How does a small helical protein cover a surface that is partly greasy and partly charged? The site on DNA polymerase III subunit psi from Agarivorans posed that problem, with small residues and a tryptophan lying beside lysines and an arginine. The structures and binding outcomes here all came from computation, and none was measured.

The target: MMIDKQARQYLQEMDIDVWLKRATPVSKTLRASQSWPLVLIIEPAVLEQHLALFKGIVAAMKLEWADIHICSAAHFPEAIDSWVLWADPLNTAPKHSKILFCDPQQLASDKQAKRILWQQICAQILKQA

The starting minibinder, 85 residues long: SQLETIISIMEKILAQVENPEKKLIDELERAVNSSTVLSDHQRDFGQLIVRALRSGEAPVDKLTALLSFLIDILEVDIEEMKRNN

Backbone model:
């Protein structure tokens, strides 16, 4: 139940009602917490091609787009305890215990890939009460 | 089937996503809440969509993404049920 409560608390604490085209403005918001509710690892060009898909995934996790940390594999943050969605099948992920993998091209074209990812999110991140 | 009914309602809402009819939103809520085949997480997802639709302030791209993702998940469930029968 702890993960469900934490996800709910993040959603309730955020008063941001805006879906941005990008989750993070690049300016002086870099004091962001090491405890992001989700870190999405994806190349910028790939994200632009699949933006609606990933906004949908994040919304389905009951998270706000503005709250997640998005970066490329080369800029993976050190020493985080966040769940990571590694959406970069061309690069090897670091050792990180809280990690799920997806292929954006496969997710976009294959309903089964969406269902598999959803099942993993439910079983490992959302967990039922 | 219950899943086919839920998908059909969501597809109708998706076709009108900029201004969905209240009766379709009410039908979706009833179908989601009364379903005996949705998992708890799928029911939560359906309820999230109903709340977003009723708020009147959710962006169209957010509504489209949420509806499309749940439809795809449920369609796989239906396909698996048909293969197992």
């Amino acid at each position: 139940m702890m993960i469900d409560k934490q996800a709910r608390q993040y959603l309730q604490e955020m008063d941001i009602d805006v879906w941005l085209k990008r989750a993070t403005p690049v300016s002086k918001t870099l004091r962001a917490s090491q405890s992001w509710p989700l870190v999405l690892i994806i190349e910028p060009a790939v994200l632009e091609q699949h933006l609606a898909l990933f906004k949908g995934i994040v919304a389905a996790m009951k998270l706000e787009w503005a709250d997640i940390h998005i970066c490329s594999a080369a800029h993976f943050p050190e020493a985080i305890d966040s769940w990571v969605l590694w959406a970069d099948p061309l690069n090897t992920a670091p050792k990180h215990s809280k990690i799920l993998f997806c292929d954006p091209q496969q997710l976009a074209s294959d309903k089964q890939a969406k269902r598999i990812l959803w099942q993993q999110i439910c079983a490992q991140i959302l967990k039922q009460a | 089937s219950q899943l086919e009914t839920i998908i059909s309602i969501m597809e109708k809402i998706l076709a009108q996503v900029e201004n969905p009819e209240k009766k379709l939103i009410d039908e979706l809520e009833r179908a989601v809440n009364s379903s005996t085949v949705l998992s708890d997480h799928q029911r939560d997802f359906g309820q999230l969509i109903v709340r977003a639709l009723r708020s009147g302030e959710a962006p169209v791209d957010k509504l489209t993404a949420l509806l499309s993702f749940l439809i795809d998940i449920l369609e796989v469930d239906i396909e698996e049920m048909k293969r197992n029968n």

The binder met the target with its third and fourth helices. Each new design was made from the best design so far and compared with it.

## Design 1: L66M

The call for L66M was that predicted binding went up. On helix 4, methionine lay against target A59, as leucine had. Binder Q42 now reached target W118, and binder F45 reached target A59, so the more flexible chain may have helped its neighbours settle. The edit was kept.

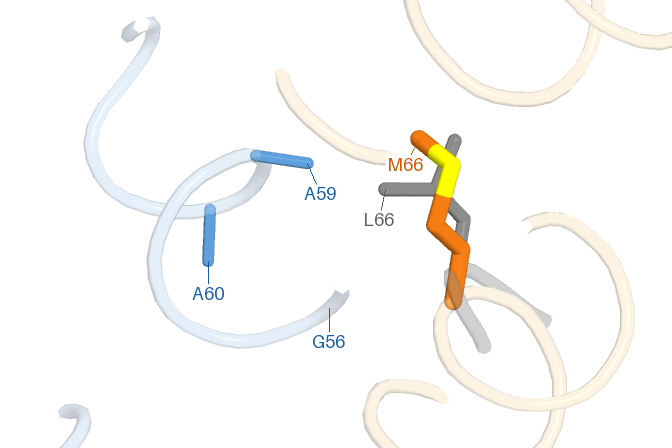
L66M beside target G56, A59 and A60, with the old side chain gray, the new one orange and target residues blue. Only one of the repeated predictions is pictured each time, with dashes for its possible hydrogen bonds; some don't hold up in repeat predictions, and the text doesn't count them.

## Design 2: Q42Y and V76W

Against the target, the Q42Y and V76W variant was predicted to perform on par with the best design so far. On helix 3, tyrosine kept the contact with target W118 and hydrogen-bonded to target R115. On helix 4, tryptophan covered target K111, Q112 and R115, as valine had. Binder E80 lost its salt bridge, so gains and losses may have cancelled. Neither edit stayed.

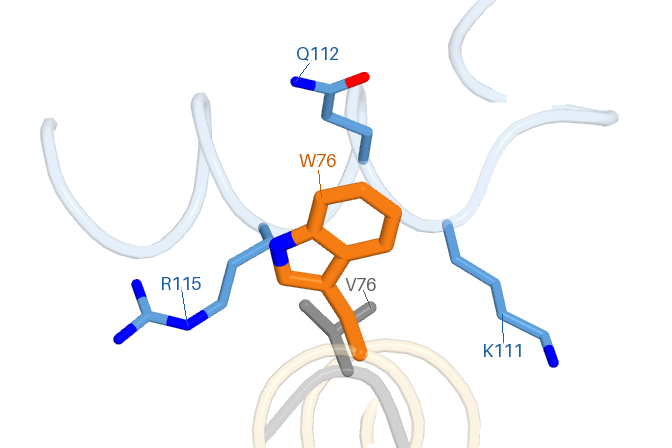
V76W with target K111, Q112 and R115.

## Design 3: D44E and D72V

Owing to D44E and D72V together, the modelled complex weakened. Glutamate on helix 3 preserved the salt bridge to target K62 but lacked aspartate's hydrogen bond to target Q128. Valine on helix 4 still touched target K111 and K114, with no charge to pair with the latter. Either loss could have mattered, and both edits were dropped.

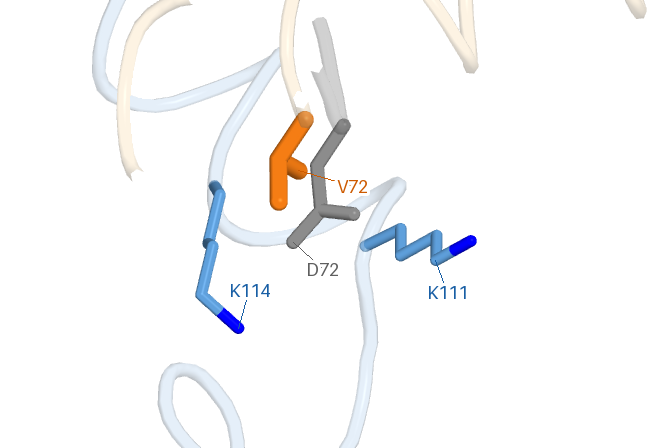
D72V with target K111 and K114.

## Design 4: E80I

With E80I tried, predicted binding held steady. On helix 4, a salt bridge to target R115 gave way to nonpolar contact with the same arginine. That bridge seemed dispensable, perhaps because binder D77 also paired there. Glutamate stayed.

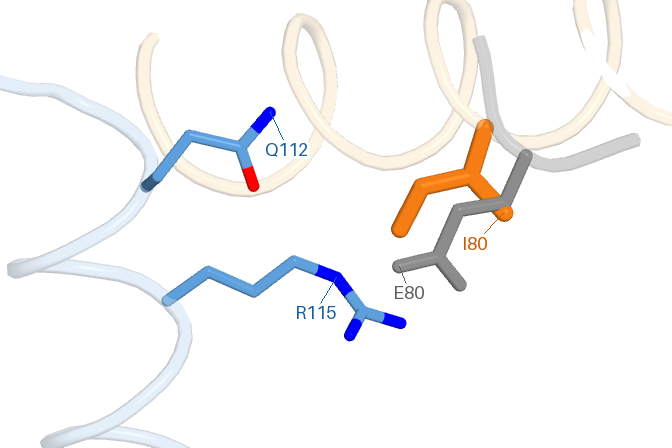
E80I with target Q112 and R115.

## Design 5: A65L and V76Q

For A65L and V76Q, the call was that predicted binding fell steeply. On helix 4, alanine had rested on target A52, and valine on target K111, Q112 and R115. The variant could not be placed reliably, so no new contacts explained the fall or divided the blame. Both edits were discarded.

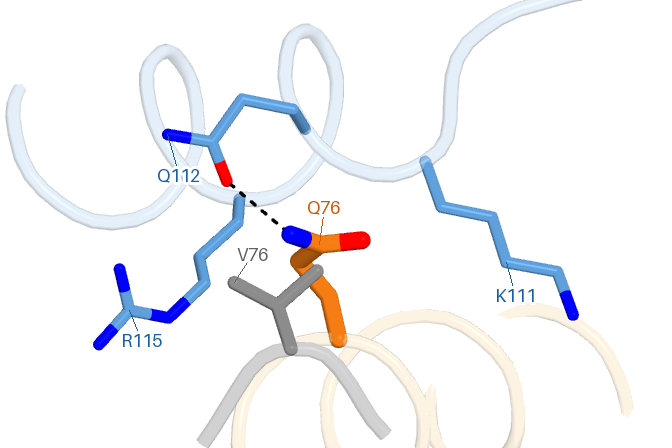
V76Q with target K111, Q112 and R115.

## Design 6: H41L

The H41L variant was expected to bind about as well as the best design so far. Like histidine, leucine on helix 3 lay against target W118, C122 and L126, while trading target Q128 for K127. This largely nonpolar patch apparently accepted either side chain. Histidine remained.

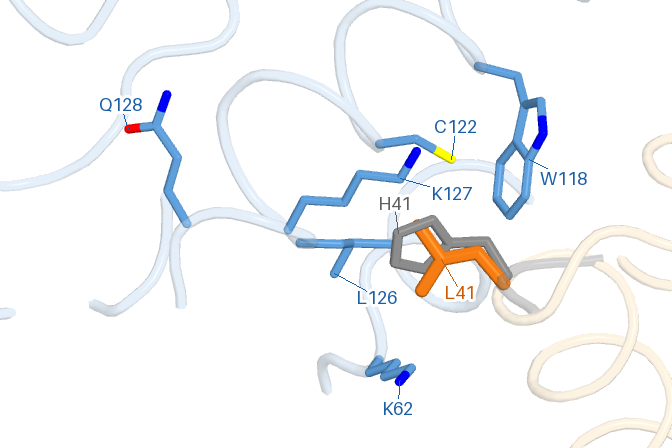
H41L with target W118, C122, L126, K127 and Q128.

## Design 7: L48A

After L48A, the computed complex stayed about as strong as before. Leucine on helix 3 had leaned on target K62, whereas alanine made no lasting contact, suggesting that this touch contributed little. The edit was not carried forward.

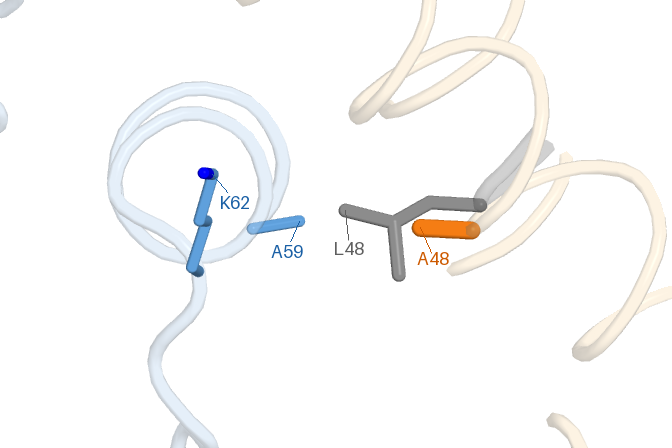
L48A with target A59 and K62.

## Design 8: A65W

A65W was tried, and binding dropped, per the model. Tryptophan on helix 4 kept alanine's contact with target A52 and added K55. On helix 3, however, binder H41 and Q42 came away from target W118, and binder D44 no longer nestled against target K62. The bulky ring may have propped the proteins apart. Alanine stayed.

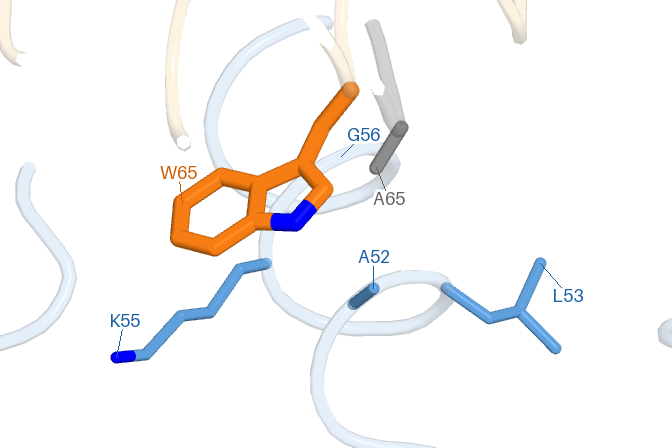
A65W with target A52, L53, K55 and G56.

## Design 9: D40N

The call for D40N was that predicted binding stayed flat. Aspartate on helix 3 had no regular partner; asparagine touched target A129 and hydrogen-bonded to its backbone. A bond to a probably mobile chain end, in competition with water, may have been worth little. Aspartate stayed.

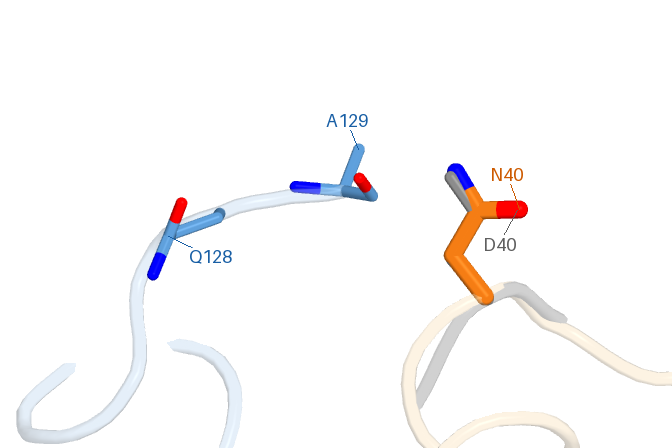
D40N with target Q128 and A129.

## Design 10: E79V

The E79V variant matched the best design so far in modelled binding. Glutamate on helix 4 had only grazed target K111, and valine found no regular partner, so there seemed little to lose in this design. The edit was set aside.

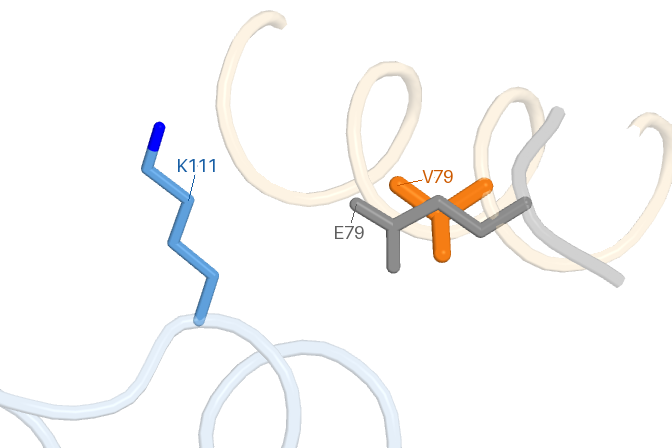
E79V with target K111.

## Design 11: D61I and I78V

Owing to D61I and I78V, both on helix 4, the predicted complex strengthened. Aspartate had just brushed target A52, whereas isoleucine at 61 settled against target Y10, L51 and A52. Position 78 had no lasting target contact before or after. Replacing a charge with hydrocarbon beside a greasy patch was the likelier cause, although neither edit was tested alone. Both were kept.

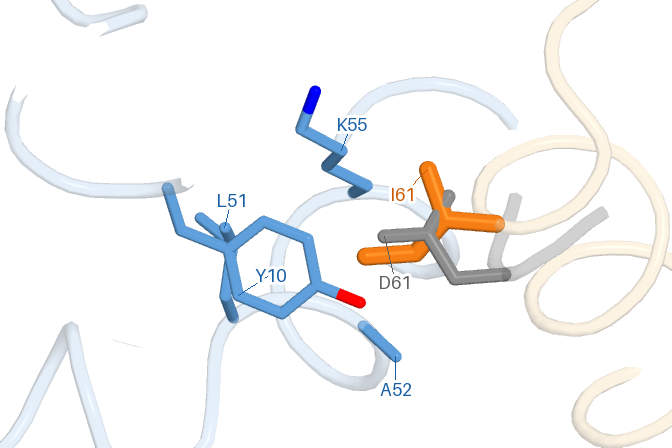
D61I with target Y10, L51, A52 and K55.

## Design 12: V76Q

When V76Q was tried by itself, computed binding dropped. Glutamine on helix 4 retained valine's neighbours and even hydrogen-bonded to target Q112. But binder F69 lost contact with target W118, binder I73 left target R115, and a salt bridge that binder E79 had by then formed with target K111 broke. Accommodating a polar amide may have pulled the helix out of position. Valine remained.

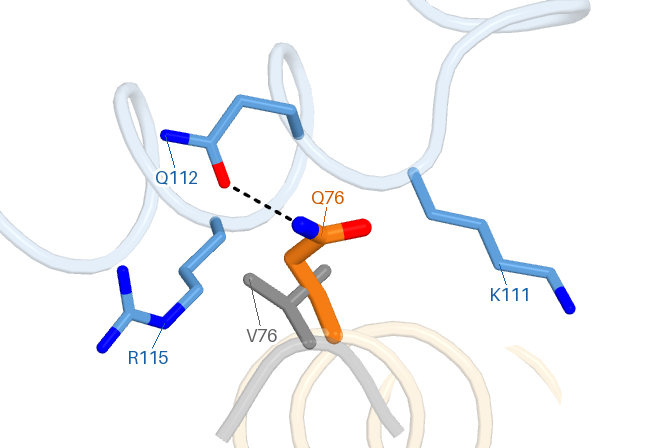
V76Q with target K111, Q112 and R115.

## Design 13: D77F

For D77F, the call was that predicted binding went down. Phenylalanine on helix 4 lay against target R115 but gave up aspartate's salt bridge. Among other rearrangements, binder I61 left target A52, and binder F69 traded target W118 for G56. Charge may have mattered more here than at position 80, or the ring may simply have been too large. The edit was dropped.

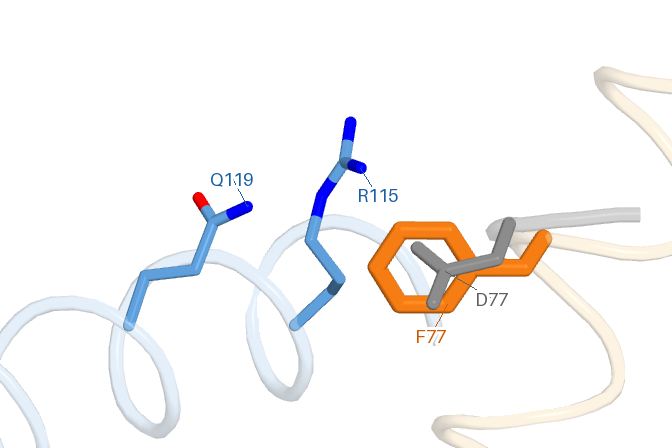
D77F with target R115 and Q119.

## Design 14: F45M

Against the target, the F45M variant was predicted to perform far worse than the best design so far. Phenylalanine on helix 3 had spanned target A59, A60 and W118; methionine missed A59. Binder Q42 also lost target W118, and binder I61 lost target L51. A flexible chain apparently could not fill this central spot as a broad, rigid ring did. Phenylalanine stayed.

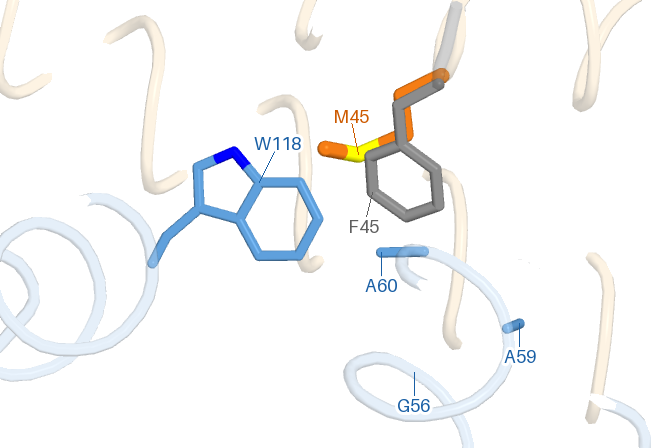
F45M with target G56, A59, A60 and W118.

## Design 15: L48S

Owing to L48S, the modelled complex weakened sharply. Leucine on helix 3 had by now only skimmed target A59 and K62. Serine hydrogen-bonded to that lysine, but the binder shifted, drawing its Q42 off target W118 and loosening its D44 from target K62. Since alanine had been tolerated in an earlier design, serine's polarity or weaker taste for helices seemed a likelier cause than lost bulk. Leucine remained.

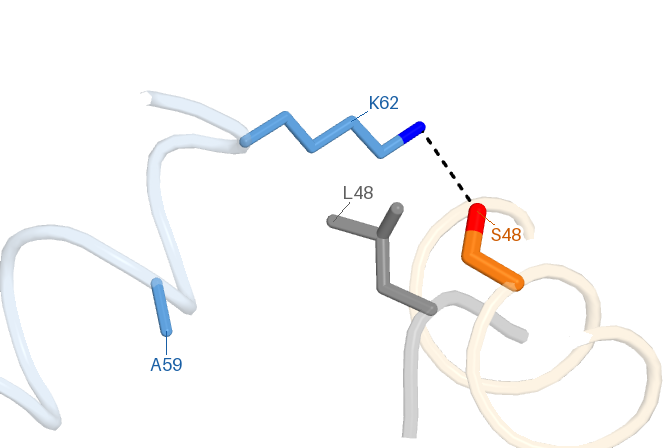
L48S with target A59 and K62.

## Design 16: A65G

With A65G tried, binding rose, per the model. Alanine on helix 4 had pressed on target A52 and K55, while glycine made only glancing contact with target A52 and G56. No added packing explained the gain. Removing the methyl group may have eased crowding between the helices, which would fit the losses with tryptophan and with the pair of edits that included leucine here. The edit was kept.

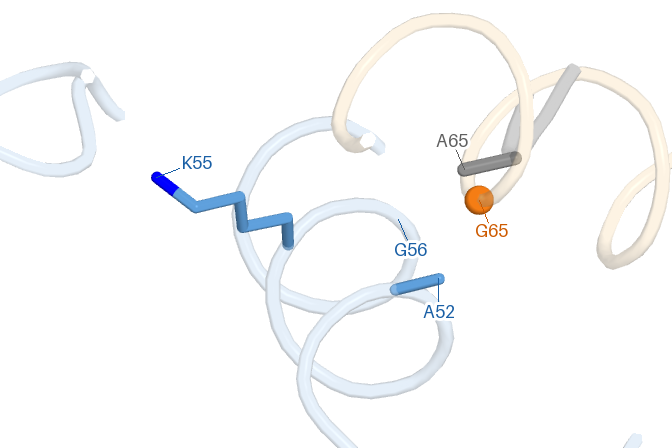
A65G with target A52, K55 and G56.

## Design 17: S34E and R54K

The call for S34E and R54K was that expected binding stayed level. Neither position 34 on helix 2 nor position 54 on helix 3 engaged the target consistently, before or after, which probably explained the indifference. Neither edit was carried forward.

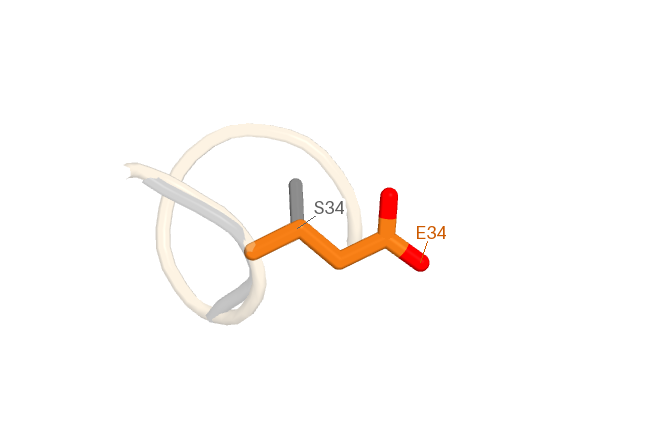
S34E, with no target residue near enough to be drawn.

## What the target wanted

The best design overall was design 16, carrying D61I, A65G, L66M and I78V. It was predicted to bind far better than the start, and its interface was modelled with confidence.

Its sequence: SQLETIISIMEKILAQVENPEKKLIDELERAVNSSTVLSDHQRDFGQLIVRALRSGEAPVIKLTGMLSFLIDILEVDVEEMKRNN

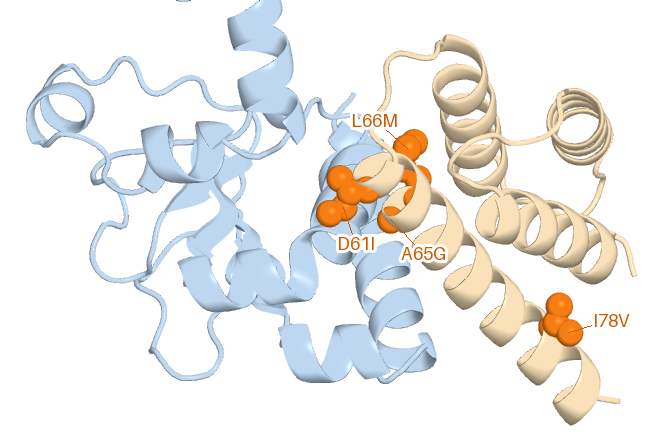
The whole final complex, with the target pale blue, the binder pale orange and the side chains that differ from the start as orange spheres.

The predictions favored a nonpolar centre over target A59, A60 and W118, with the binder supplying an aromatic ring at 45 and methionine at 66. Binder F69 and I73 also covered that tryptophan, though neither was varied, and either histidine or leucine served at 41. Near target L51 and A52, the favored binder had glycine at 65 and isoleucine at 61, the latter tested only alongside I78V.

Around that centre, the favored designs answered positive charge with acids: binder D44 met target K62, binder D72 met target K114, and binder D77 met target R115. The acids at binder positions 79 and 80 were replaceable when tested, while position 76 did better with valine than with glutamine despite its polar neighbours.

On the binder, the predictions argued against bulk at 65, serine at 48, glutamine at 76, phenylalanine at 77 and removal of the ring at 45. An extra hydrogen bond was no promise of better predicted binding, especially when packing around target W118 was lost along the way.